Designing an antibody Fv against a Bacteriovoracales arsenate reductase

A glutamate near the end of an acidic helix sat in the middle of the site on this target, an arsenate reductase (glutaredoxin) from Bacteriovoracales. The site also took in the following loop and the helix and tail at the C-terminus. Nothing here was measured, and all structures and outcomes are computed predictions.

Target sequence: MKKAILIHNPRCSKSRGAKEILEEQGIEFDTIDYLKDGLKEKLLSHLPSLLGLTYKEMVREKEDVYKELGLSNKNPSDKEWIQILMKHPILIERPIFIYGERAVVARPSELVTSIL

Starting Fv: VH: QVQLTESGPGLVAPSQSLSITCTVSGFSLTDAWIHWVRQPPGKGLEWLVVISKSGTEYYNSALKSRLSISKDNSKSQVFLKMNSLQTDDTAMYYCARLLKNPYWGQGTTLTVSS VL: DIELTQSPATLSVTPGDSVSLSCRASQSIGIVLHWYQQKSHESPRLLIKYASTLLSGIPSRFSGSGSGTDFTLSINSVETEDFGMYFCQQSVGFPYTFGGGTKLEIK

In silico complex, binder last:
């Protein structure tokens, strides 16, 4: 059984759409409400490789906290990024679907099926 | 037991509109996605549209300007409407659950002819 | 839209023969490819989902393989009840699309 995780924001239409599509496909998956429960350091350390993205590429640059932290003018290390995202999970682009050794940012929601 | 049954007008004239009803039993429309698929005589299958359990609609973009889908959860009915019919819209029309708990209706034939 | 091309269009065989039906996608769809059987005057029936997962109640002589763009449905020792149309279908994104079909007929 491949590990399947949806990093989910119930207030985001793309995230709700992704969840609904996965359920229709009959995929068993765990849901993480990442704004409520946060993301664990271990998962955050793996996300860039699973996504094929850098930490900067998987964050929402339009968030107020991005500007407040001056991130456009910084080059945080991987360790620094993990701490930033643990403290400020709102920065993480959503939804993220993880399936085995692959992940996708599901914008649009239908992209969850591209890594099955 | 699960059942989906399509009902429609059978014969319509060109330029008119189609309305087909899918009546379901053995499950709730709040738990299922209902797809519409058509098959012209002697030809393959063409996916048209789906309505999700929550009511979100996804359309075949080639036909979107002429299609609409709706449902009434309390009546266990899903409705397909197609405008501006042409003779090449002649087909068997199916409603179906495709992947999760897959089940197809028997289909209803539409003939578009003068 | 993702185009699915099935070949051959018609496959004429004698019961007991083993056969393979091909489906090719216009772009990679991973394993998100499903196979249907349609007998004369019947609705389509899902045989295999996600390239290789056999649905409950489908005989073990049916199998599926492939990933990416090239997919195969195999029938080991065709039985008389197997004659009919076979369609592949992708569900990677909307619109869902079907292949044009392969007719399996008695020689």
């Amino acid at each position: 059984m491949k590990k399947a995780i949806l990093i989910h924001n119930p207030r985001c239409s793309k995230s709700r759409g992704a969840k609904e599509i996965l359920e229709e496909q009959g995929i068993e998956f765990d849901t993480i409400d990442y704004l409520k429960d946060g993301l664990k350091e271990k998962l955050l350390s793996h996300l860039p490789s699973l996504l094929g993205l850098t930490y900067k590429e998987m964050v929402r640059e339009k968030e107020d906290v991005y500007k407040e932290l001056g991130l456009s003018n910084k080059n945080p290390s991987d360790k620094e990024w993990i701490q930033i995202l643990m403290k400020h999970p709102i920065l993480i682009e959503r939804p993220i679907f993880i399936y085995g050794e692959r992940a996708v940012v599901a914008r649009p929601s239908e992209l969850v099926t591209s890594i099955l | 037991q699960v059942q989906l049954t399509e009902s429609g007008p059978g014969l319509v004239a060109p330029s008119q509109s189609l309305s087909i009803t899918c009546t379901v039993s053995g499950f709730s429309l709040t738990d299922a996605w209902i797809h519409w698929v058509r098959q012209p005589p002697g030809k393959g299958l063409e996916w048209l549209v789906v309505i999700s359990k929550s009511g979100t609609e996804y359309y075949n973009s080639a036909l979107k300007s002429r299609l609409s889908i709706s449902k009434d959860n309390s009546k266990s009915q899903v409705f397909l409407k197609m405008n501006s019919l042409q003779t090449d819209d002649t087909a068997m029309y199916y409603c179906a659950r495709l992947l999760k708990n897959p089940y197809w209706g028997q289909g209803t034939t539409l003939t578009v002819s003068s | 839209d993702i185009e699915l091309t099935q070949s051959p269009a018609t496959l004429s065989v004698t019961p007991g023969d083993s056969v393979s039906l091909s489906c090719r996608a216009s772009q990679s769809i991973g394993i998100v490819l499903h196979w249907y059987q349609q007998k004369s005057h019947e609705s389509p029936r899902l045989l295999i989902k996600y390239a290789s997962t056999l649905l409950s109640g489908i005989p073990s002589r049916f199998s599926g393989s492939g990933s990416g763009t090239d997919f195969t449905l195999s029938i080991n020792s065709v039985e008389t009840e197997d004659f009919g149309m076979y369609f592949c279908q992708q569900s990677v994104g909307f619109p869902y699309t079907f292949g044009g079909g392969t007719k399996l007929e008695i020689k």

Numbering is sequential along each chain rather than by an antibody scheme, and residues without a heavy-chain or light-chain label are the target's. That central glutamate was E24. Initially the heavy chain covered E20, I21, E23 and E24, while the light chain reached Q25, E110, T113 and L116. Each variant was built on and compared with the incumbent, meaning the best design so far.

The first substitution was W to K at heavy-chain position 33, in CDR-H1, where the tryptophan lay against E20, I21 and E24. When it came to this change, predicted binding got far worse. The variant could not be placed on the target with confidence. Lysine might seem a natural partner for glutamates, but it probably could not replace the broad, rigid surface of the indole.

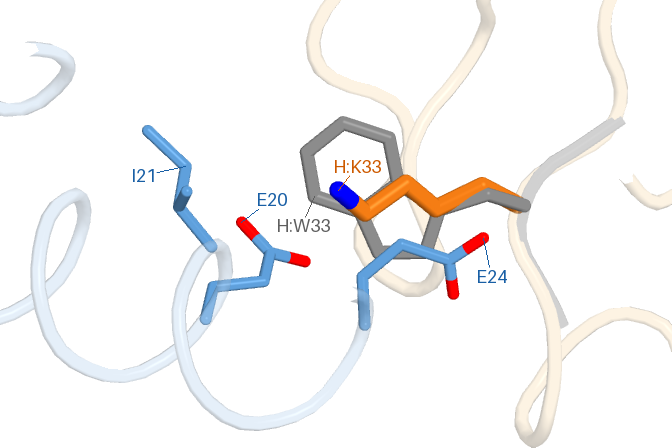
W to K at heavy-chain position 33, laid onto the earlier design's pose near E20, I21 and E24, with the old side chain gray, the new one orange and target residues blue. Here and below, any dashes link polar atoms that lie close in one sampled model; the text counts only contacts that most of the models share.

Next came K to Q at heavy-chain position 53, in CDR-H2. The lysine rested on E20 and formed a salt bridge with E23. With glutamine included, the binder was expected to outbind the starting design, and it became the incumbent. Glutamine kept the E20 contact and hydrogen-bonded to E23, while light-chain V92 gained packing on T113. A neutral amide may have served better because salt bridges often barely repay the cost of shedding water.

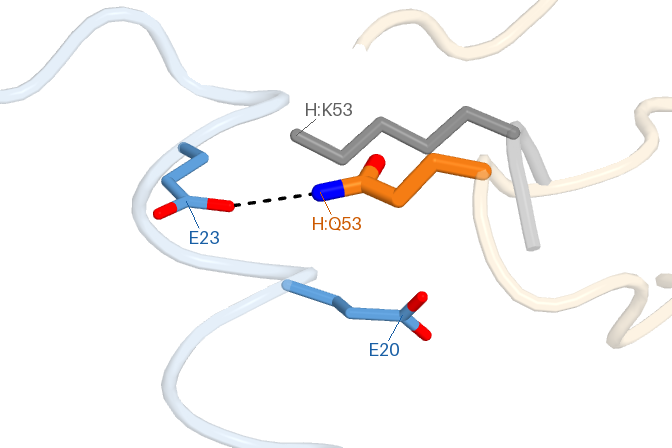
K to Q at heavy-chain position 53, with E20 and E23.

In CDR-L3, Y to E at light-chain position 96 replaced a tyrosine that hydrogen-bonded to Q25. According to the model, this decreased binding. The glutamate found no lasting contact, and the likely problem was trading an aromatic ring for a negative charge near E24.

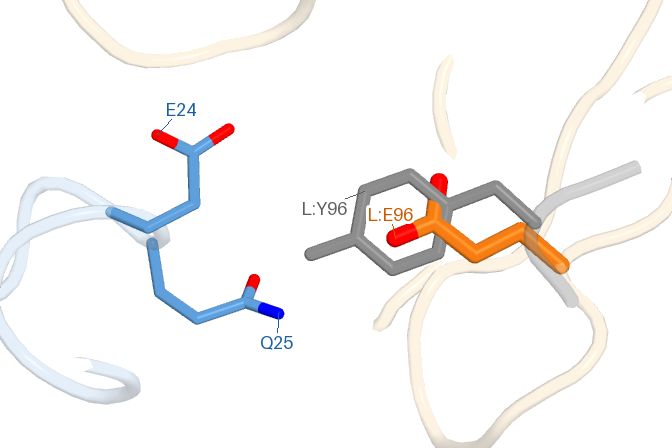
Y to E at light-chain position 96, with E24 and Q25.

N to D at heavy-chain position 101 changed a CDR-H3 residue with no steady hold on the target. The computed outcome was a complex of about the same stability, so the incumbent stayed. Aspartate made no steady contact either, and was presumably too distant for its charge to matter.

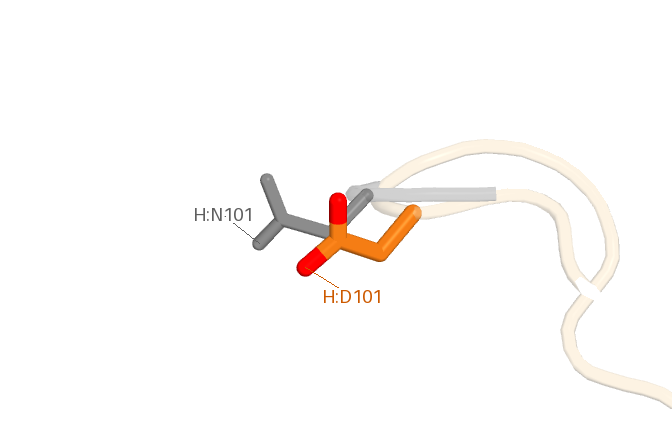
N to D at heavy-chain position 101, with no target residue close enough to draw.

S to G at heavy-chain position 54 removed a CDR-H2 serine that hydrogen-bonded to E20 through both backbone and side chain. The variant behaved in the model as roughly equivalent to the incumbent and was not kept. Glycine preserved the backbone bond, suggesting that the hydroxyl added little.

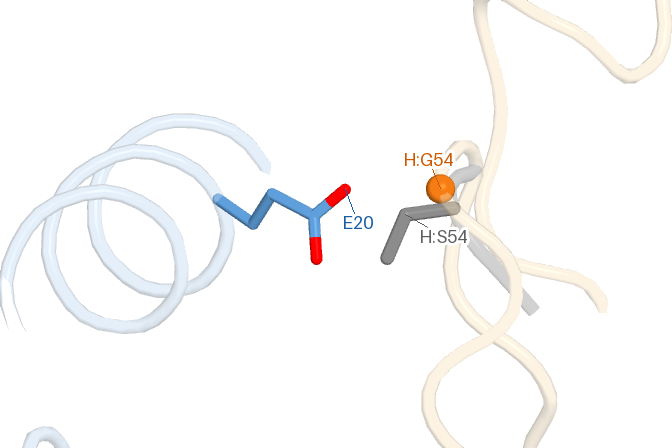
S to G at heavy-chain position 54, with E20.

One variant combined N to D at heavy-chain position 101, V to F at light-chain position 92 and F to Y at light-chain position 94. The asparagine had no steady contact, the valine packed against T113 and bonded to it through the backbone, and the phenylalanine lay on E110. The predicted outcome for target engagement was an improvement, and all three were carried forward.

Light-chain F92 kept the T113 contacts and extended to S114, light-chain Y94 stayed on E110, and heavy-chain Y58 gained packing and a hydrogen bond with E110. The aspartate still made no steady contact and had been neutral alone, so the gain probably came from the light-chain pair, though their shares could not be separated.

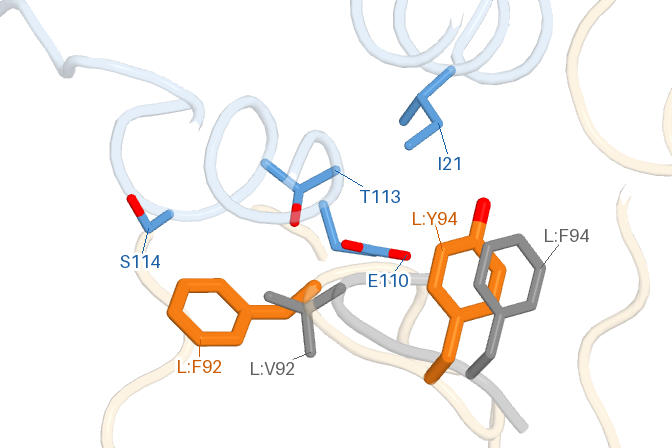
V to F at light-chain position 92 and F to Y at light-chain position 94, with I21, E110, T113 and S114.

W to Y at heavy-chain position 33 exchanged one aromatic for another. By now the tryptophan also hydrogen-bonded to the E20 backbone, besides covering E20, I21 and E24. Here, modelled binding got much worse. Tyrosine still met E20 and E24 but lost I21 and the hydrogen bond. Heavy-chain Q53 and S54 each lost a contact with E20, and heavy-chain Y58 its packing on E110. The indole's size and NH group apparently helped seat the neighbouring loop too.

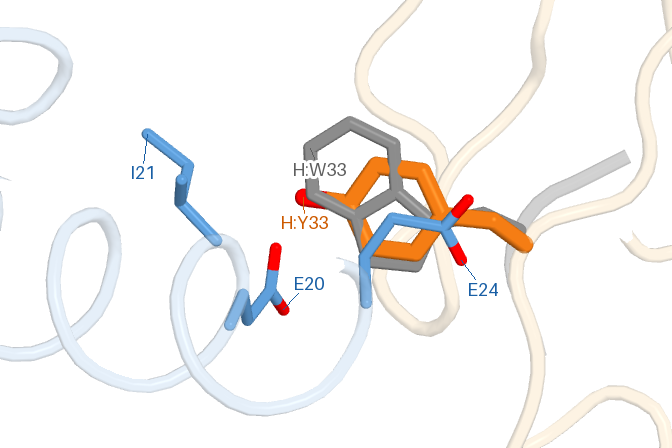
W to Y at heavy-chain position 33, with E20, I21 and E24.

Y to W at light-chain position 96 revisited the tyrosine bonded to Q25. As long as tryptophan was included, the binder was predicted to outperform the incumbent, so it was kept. The new ring gave up the Q25 bond and packed against E24. Together with the glutamate result, this suggested that aromatic surface mattered more here than the hydrogen bond.

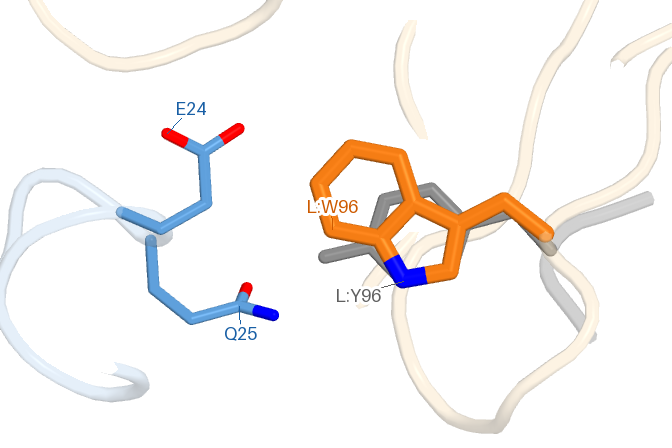
Y to W at light-chain position 96, with E24 and Q25.

F to L at light-chain position 92 replaced the residue that spanned T113 and S114 and made a backbone hydrogen bond to T113. The structural model indicated decreased binding. Leucine held on to T113 but missed S114, and light-chain V32 came off L116. Like the original valine, it seemed too short to cover this end of the site.

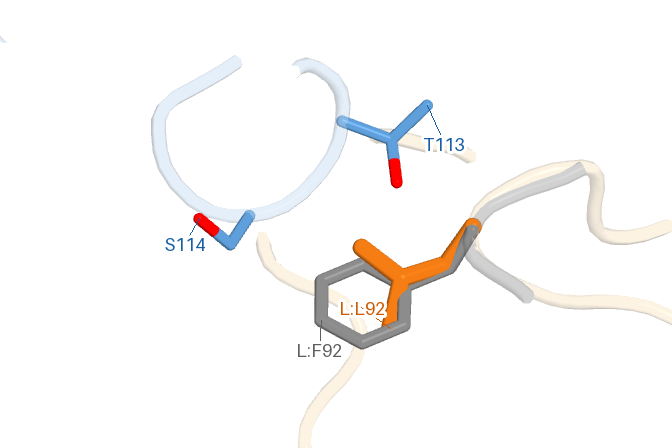
F to L at light-chain position 92, with T113 and S114.

Y to R at heavy-chain position 58, in CDR-H2, changed the tyrosine that lay against E110 and hydrogen-bonded to it. The predicted outcome was a destabilized complex. Arginine formed a salt bridge with E110 but did not pack on it, while heavy-chain Q53 slipped off E20 and heavy-chain K100 off E24. Charge pairing apparently could not make up for the ring's fit.

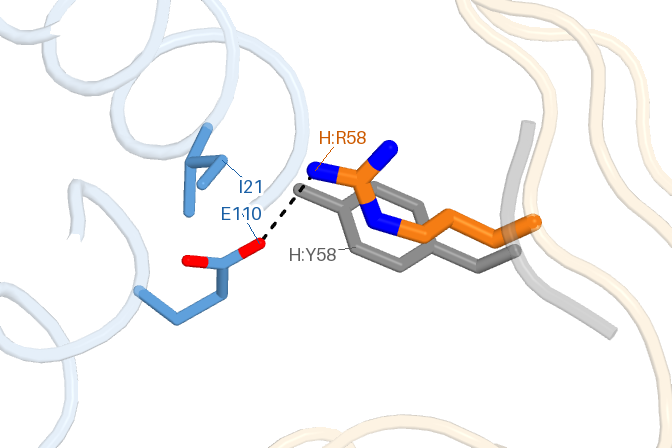
Y to R at heavy-chain position 58, with I21 and E110.

S to K at heavy-chain position 52 replaced a small CDR-H2 residue that hydrogen-bonded to E20. This variant behaved computationally as a severely compromised binder. No reliable binding arrangement emerged, plausibly because a long lysine would not fit where serine had approached so closely.

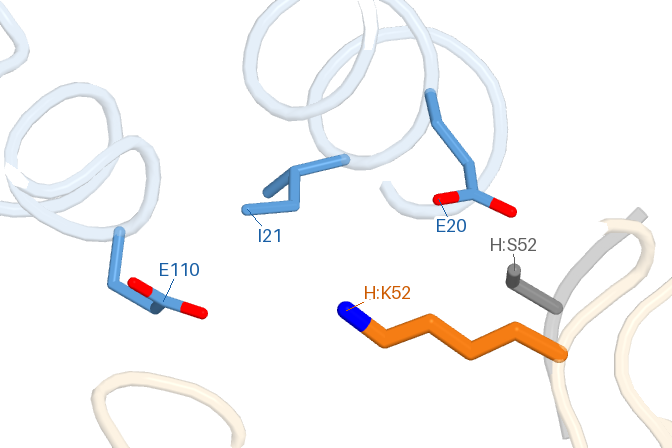
S to K at heavy-chain position 52, with E20, I21 and E110.

Y to T at heavy-chain position 58 kept a hydroxyl but removed the ring that packed on and bonded to E110. The modelled outcome for engagement was a large loss. Threonine made no stable contact. Heavy-chain W33 lost I21 and its E20 backbone bond while picking up E23, and light-chain Y94 bonded to E24 as heavy-chain H35 let go of it. The interface seemed to shift when nothing at this position reached E110.

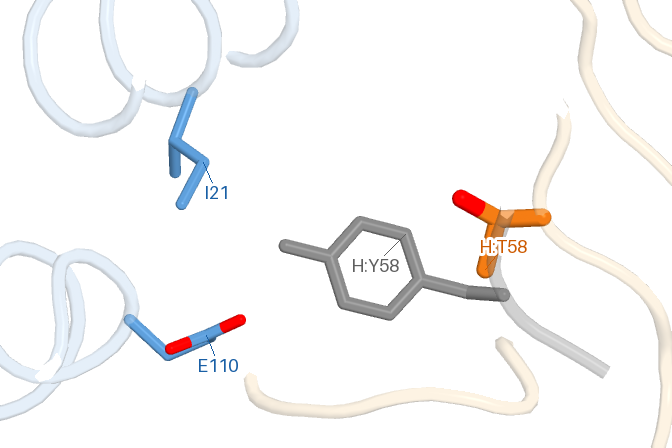
Y to T at heavy-chain position 58, with I21 and E110.

Another variant combined H to T at heavy-chain position 35, I to Y at light-chain position 31 and S to T at light-chain position 91. The histidine hydrogen-bonded to E24, the isoleucine grazed L116, and the serine bonded to Q25 through backbone and side chain. For this set, predicted binding got far worse.

The light-chain replacements kept their predecessors' contacts, but heavy-chain T35 lost E24. Also gone were the bonds from heavy-chain W33 to E20 and heavy-chain Q53 to E23, and the packing of light-chain W96 on E24. Losing the histidine was a plausible cause, but it was never tested alone.

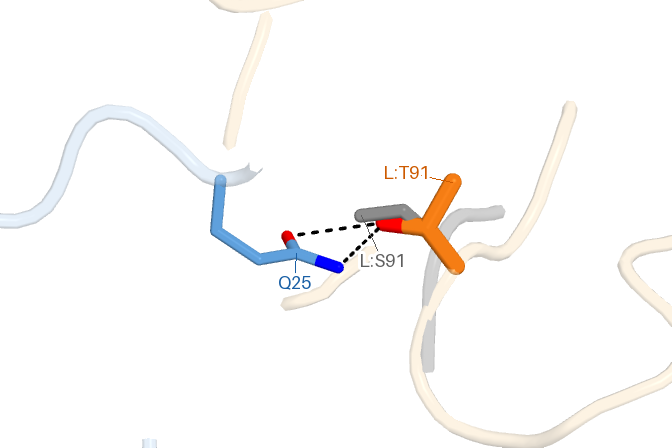
S to T at light-chain position 91, with Q25.

L to F at heavy-chain position 98 enlarged a CDR-H3 residue that only brushed E24. With it included, the binder was expected to track the incumbent closely, and it was not adopted. Phenylalanine also just brushed E24. Heavy-chain K100 lost its packing and backbone bond with E24, and the contacts did not explain why that cost so little.

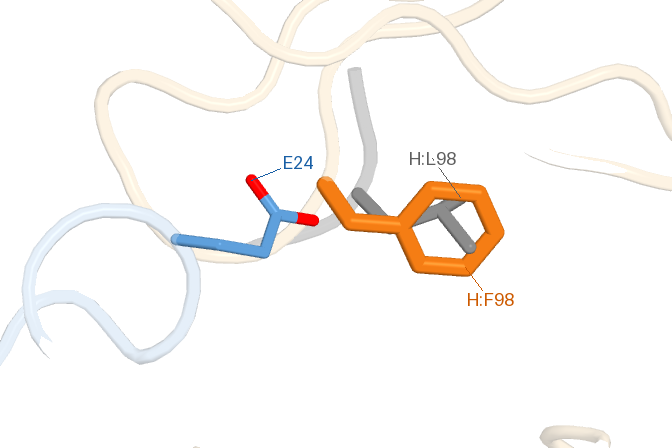
L to F at heavy-chain position 98, with E24.

W to Y at heavy-chain position 33 was then combined with H to R at heavy-chain position 35 and F to N at light-chain position 92. The original residues held E20, I21 and E24 (tryptophan), E24 (histidine), and T113 and S114 (phenylalanine). According to the model, binding decreased sharply, and no dependable placement was found. The tyrosine had been very damaging alone, so the other two could not be judged.

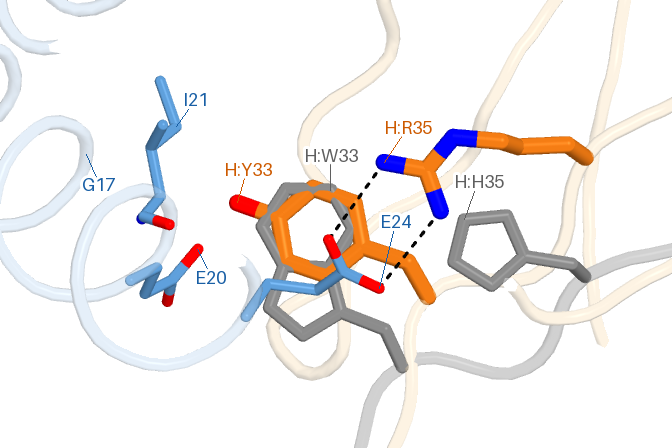
W to Y and H to R at heavy-chain positions 33 and 35, with G17, E20, I21 and E24.

A further variant carried W to A at heavy-chain position 33, L to F at heavy-chain position 98 and S to R at light-chain position 91. These replaced the ring over E20, I21 and E24, the slight contact with E24 and the serine bonded to Q25. The computed outcome was a greatly destabilized complex whose geometry was uncertain. The phenylalanine had been neutral alone, making the missing indole a likely cause, though the bulky arginine may have contributed.

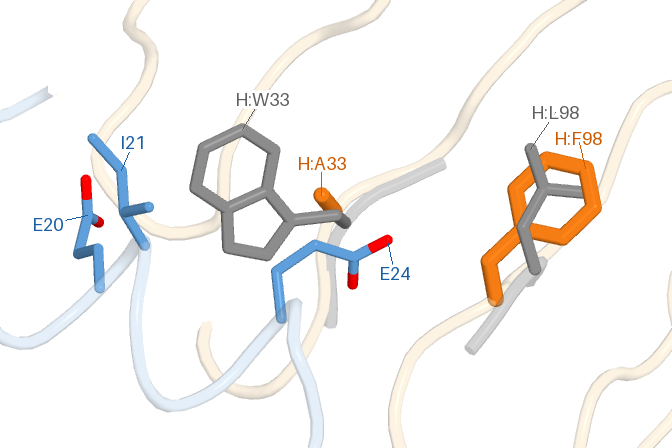
W to A and L to F at heavy-chain positions 33 and 98, laid onto the earlier design's pose with E20, I21 and E24.

S to P at heavy-chain position 54 came with K to R at heavy-chain position 100 and Y to V at light-chain position 94. The serine bonded to E20, the lysine packed on E24 and shared a backbone bond with it, and the tyrosine lay on E110. The variant behaved in the prediction as a much weaker binder.

Proline merely rested on E20, arginine skimmed E23 and E24, and valine lost E110. Heavy-chain W33, S52 and Q53 each lost a contact with E20 as well. Proline lacks the backbone NH that glycine had retained, which may have mattered, but blame could not be assigned to one substitution.

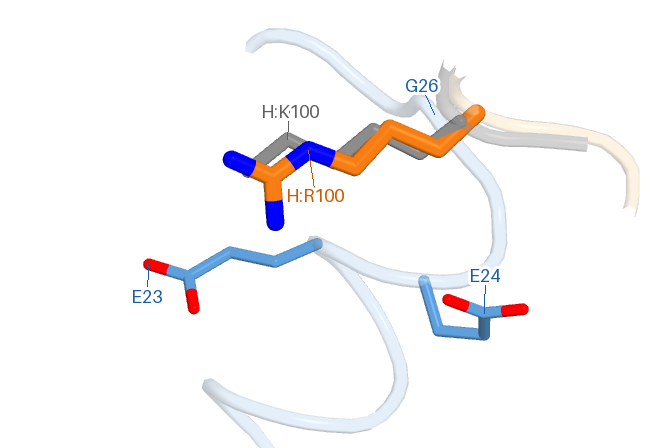
K to R at heavy-chain position 100, with E23, E24 and G26.

S to T at heavy-chain position 52, Y to T at heavy-chain position 58 and L to P at heavy-chain position 99 were tried together. The old residues contacted E20, E110 and Q25, respectively. The predicted outcome for engagement was a heavy loss, with no trustworthy model of the complex. The substitution at position 58 had done great harm alone and could have accounted for this, leaving the others unresolved.

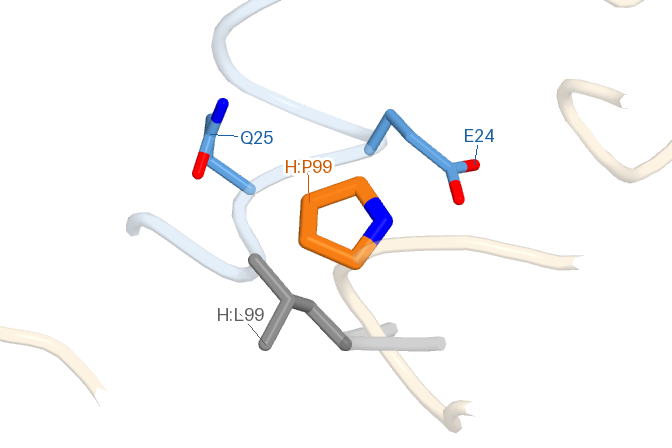
L to P at heavy-chain position 99, with E24 and Q25.

The best design overall carried K to Q and N to D at heavy-chain positions 53 and 101, plus V to F, F to Y and Y to W at light-chain positions 92, 94 and 96. It was predicted to bind far better than the start, with a confidently modelled interface.

Its sequence: VH: QVQLTESGPGLVAPSQSLSITCTVSGFSLTDAWIHWVRQPPGKGLEWLVVISQSGTEYYNSALKSRLSISKDNSKSQVFLKMNSLQTDDTAMYYCARLLKDPYWGQGTTLTVSS VL: DIELTQSPATLSVTPGDSVSLSCRASQSIGIVLHWYQQKSHESPRLLIKYASTLLSGIPSRFSGSGSGTDFTLSINSVETEDFGMYFCQQSFGYPWTFGGGTKLEIK

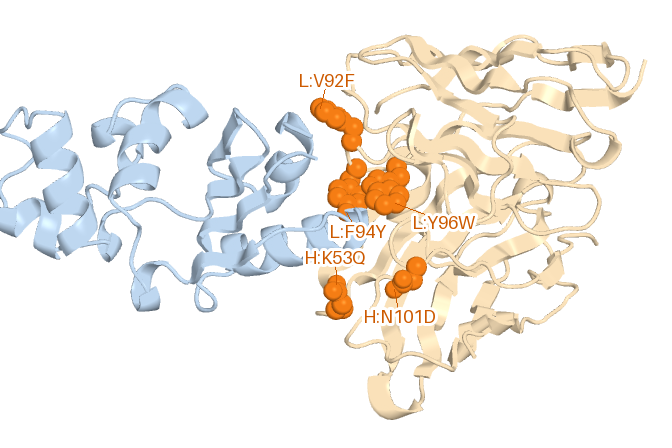
The whole final complex, with the target pale blue, the binder pale orange and side chains that differ from the start as orange spheres.

For this target, the predictions favored aromatic rings laid against the glutamates, supported by neutral hydrogen-bonding groups. The clearest needs were tryptophan at heavy-chain position 33 over E20, I21 and E24, and tyrosine at heavy-chain position 58 against E110. Tryptophan at light-chain position 96 suited E24, and phenylalanine at light-chain position 92 suited T113 and S114. In CDR-H2, the models favored a small serine at heavy-chain position 52, glutamine at 53 and serine or glycine at 54. Heavy-chain H35 and light-chain Y50, S91 and Y94 also made contacts, but their individual importance was not established.

The predictions argued against shrinking the key rings, putting a negative charge near E24, or adding lysine or arginine simply because the site was acidic. At heavy-chain positions 33, 52, 53 and 58, an uncharged residue was favored over the positive one it was compared with.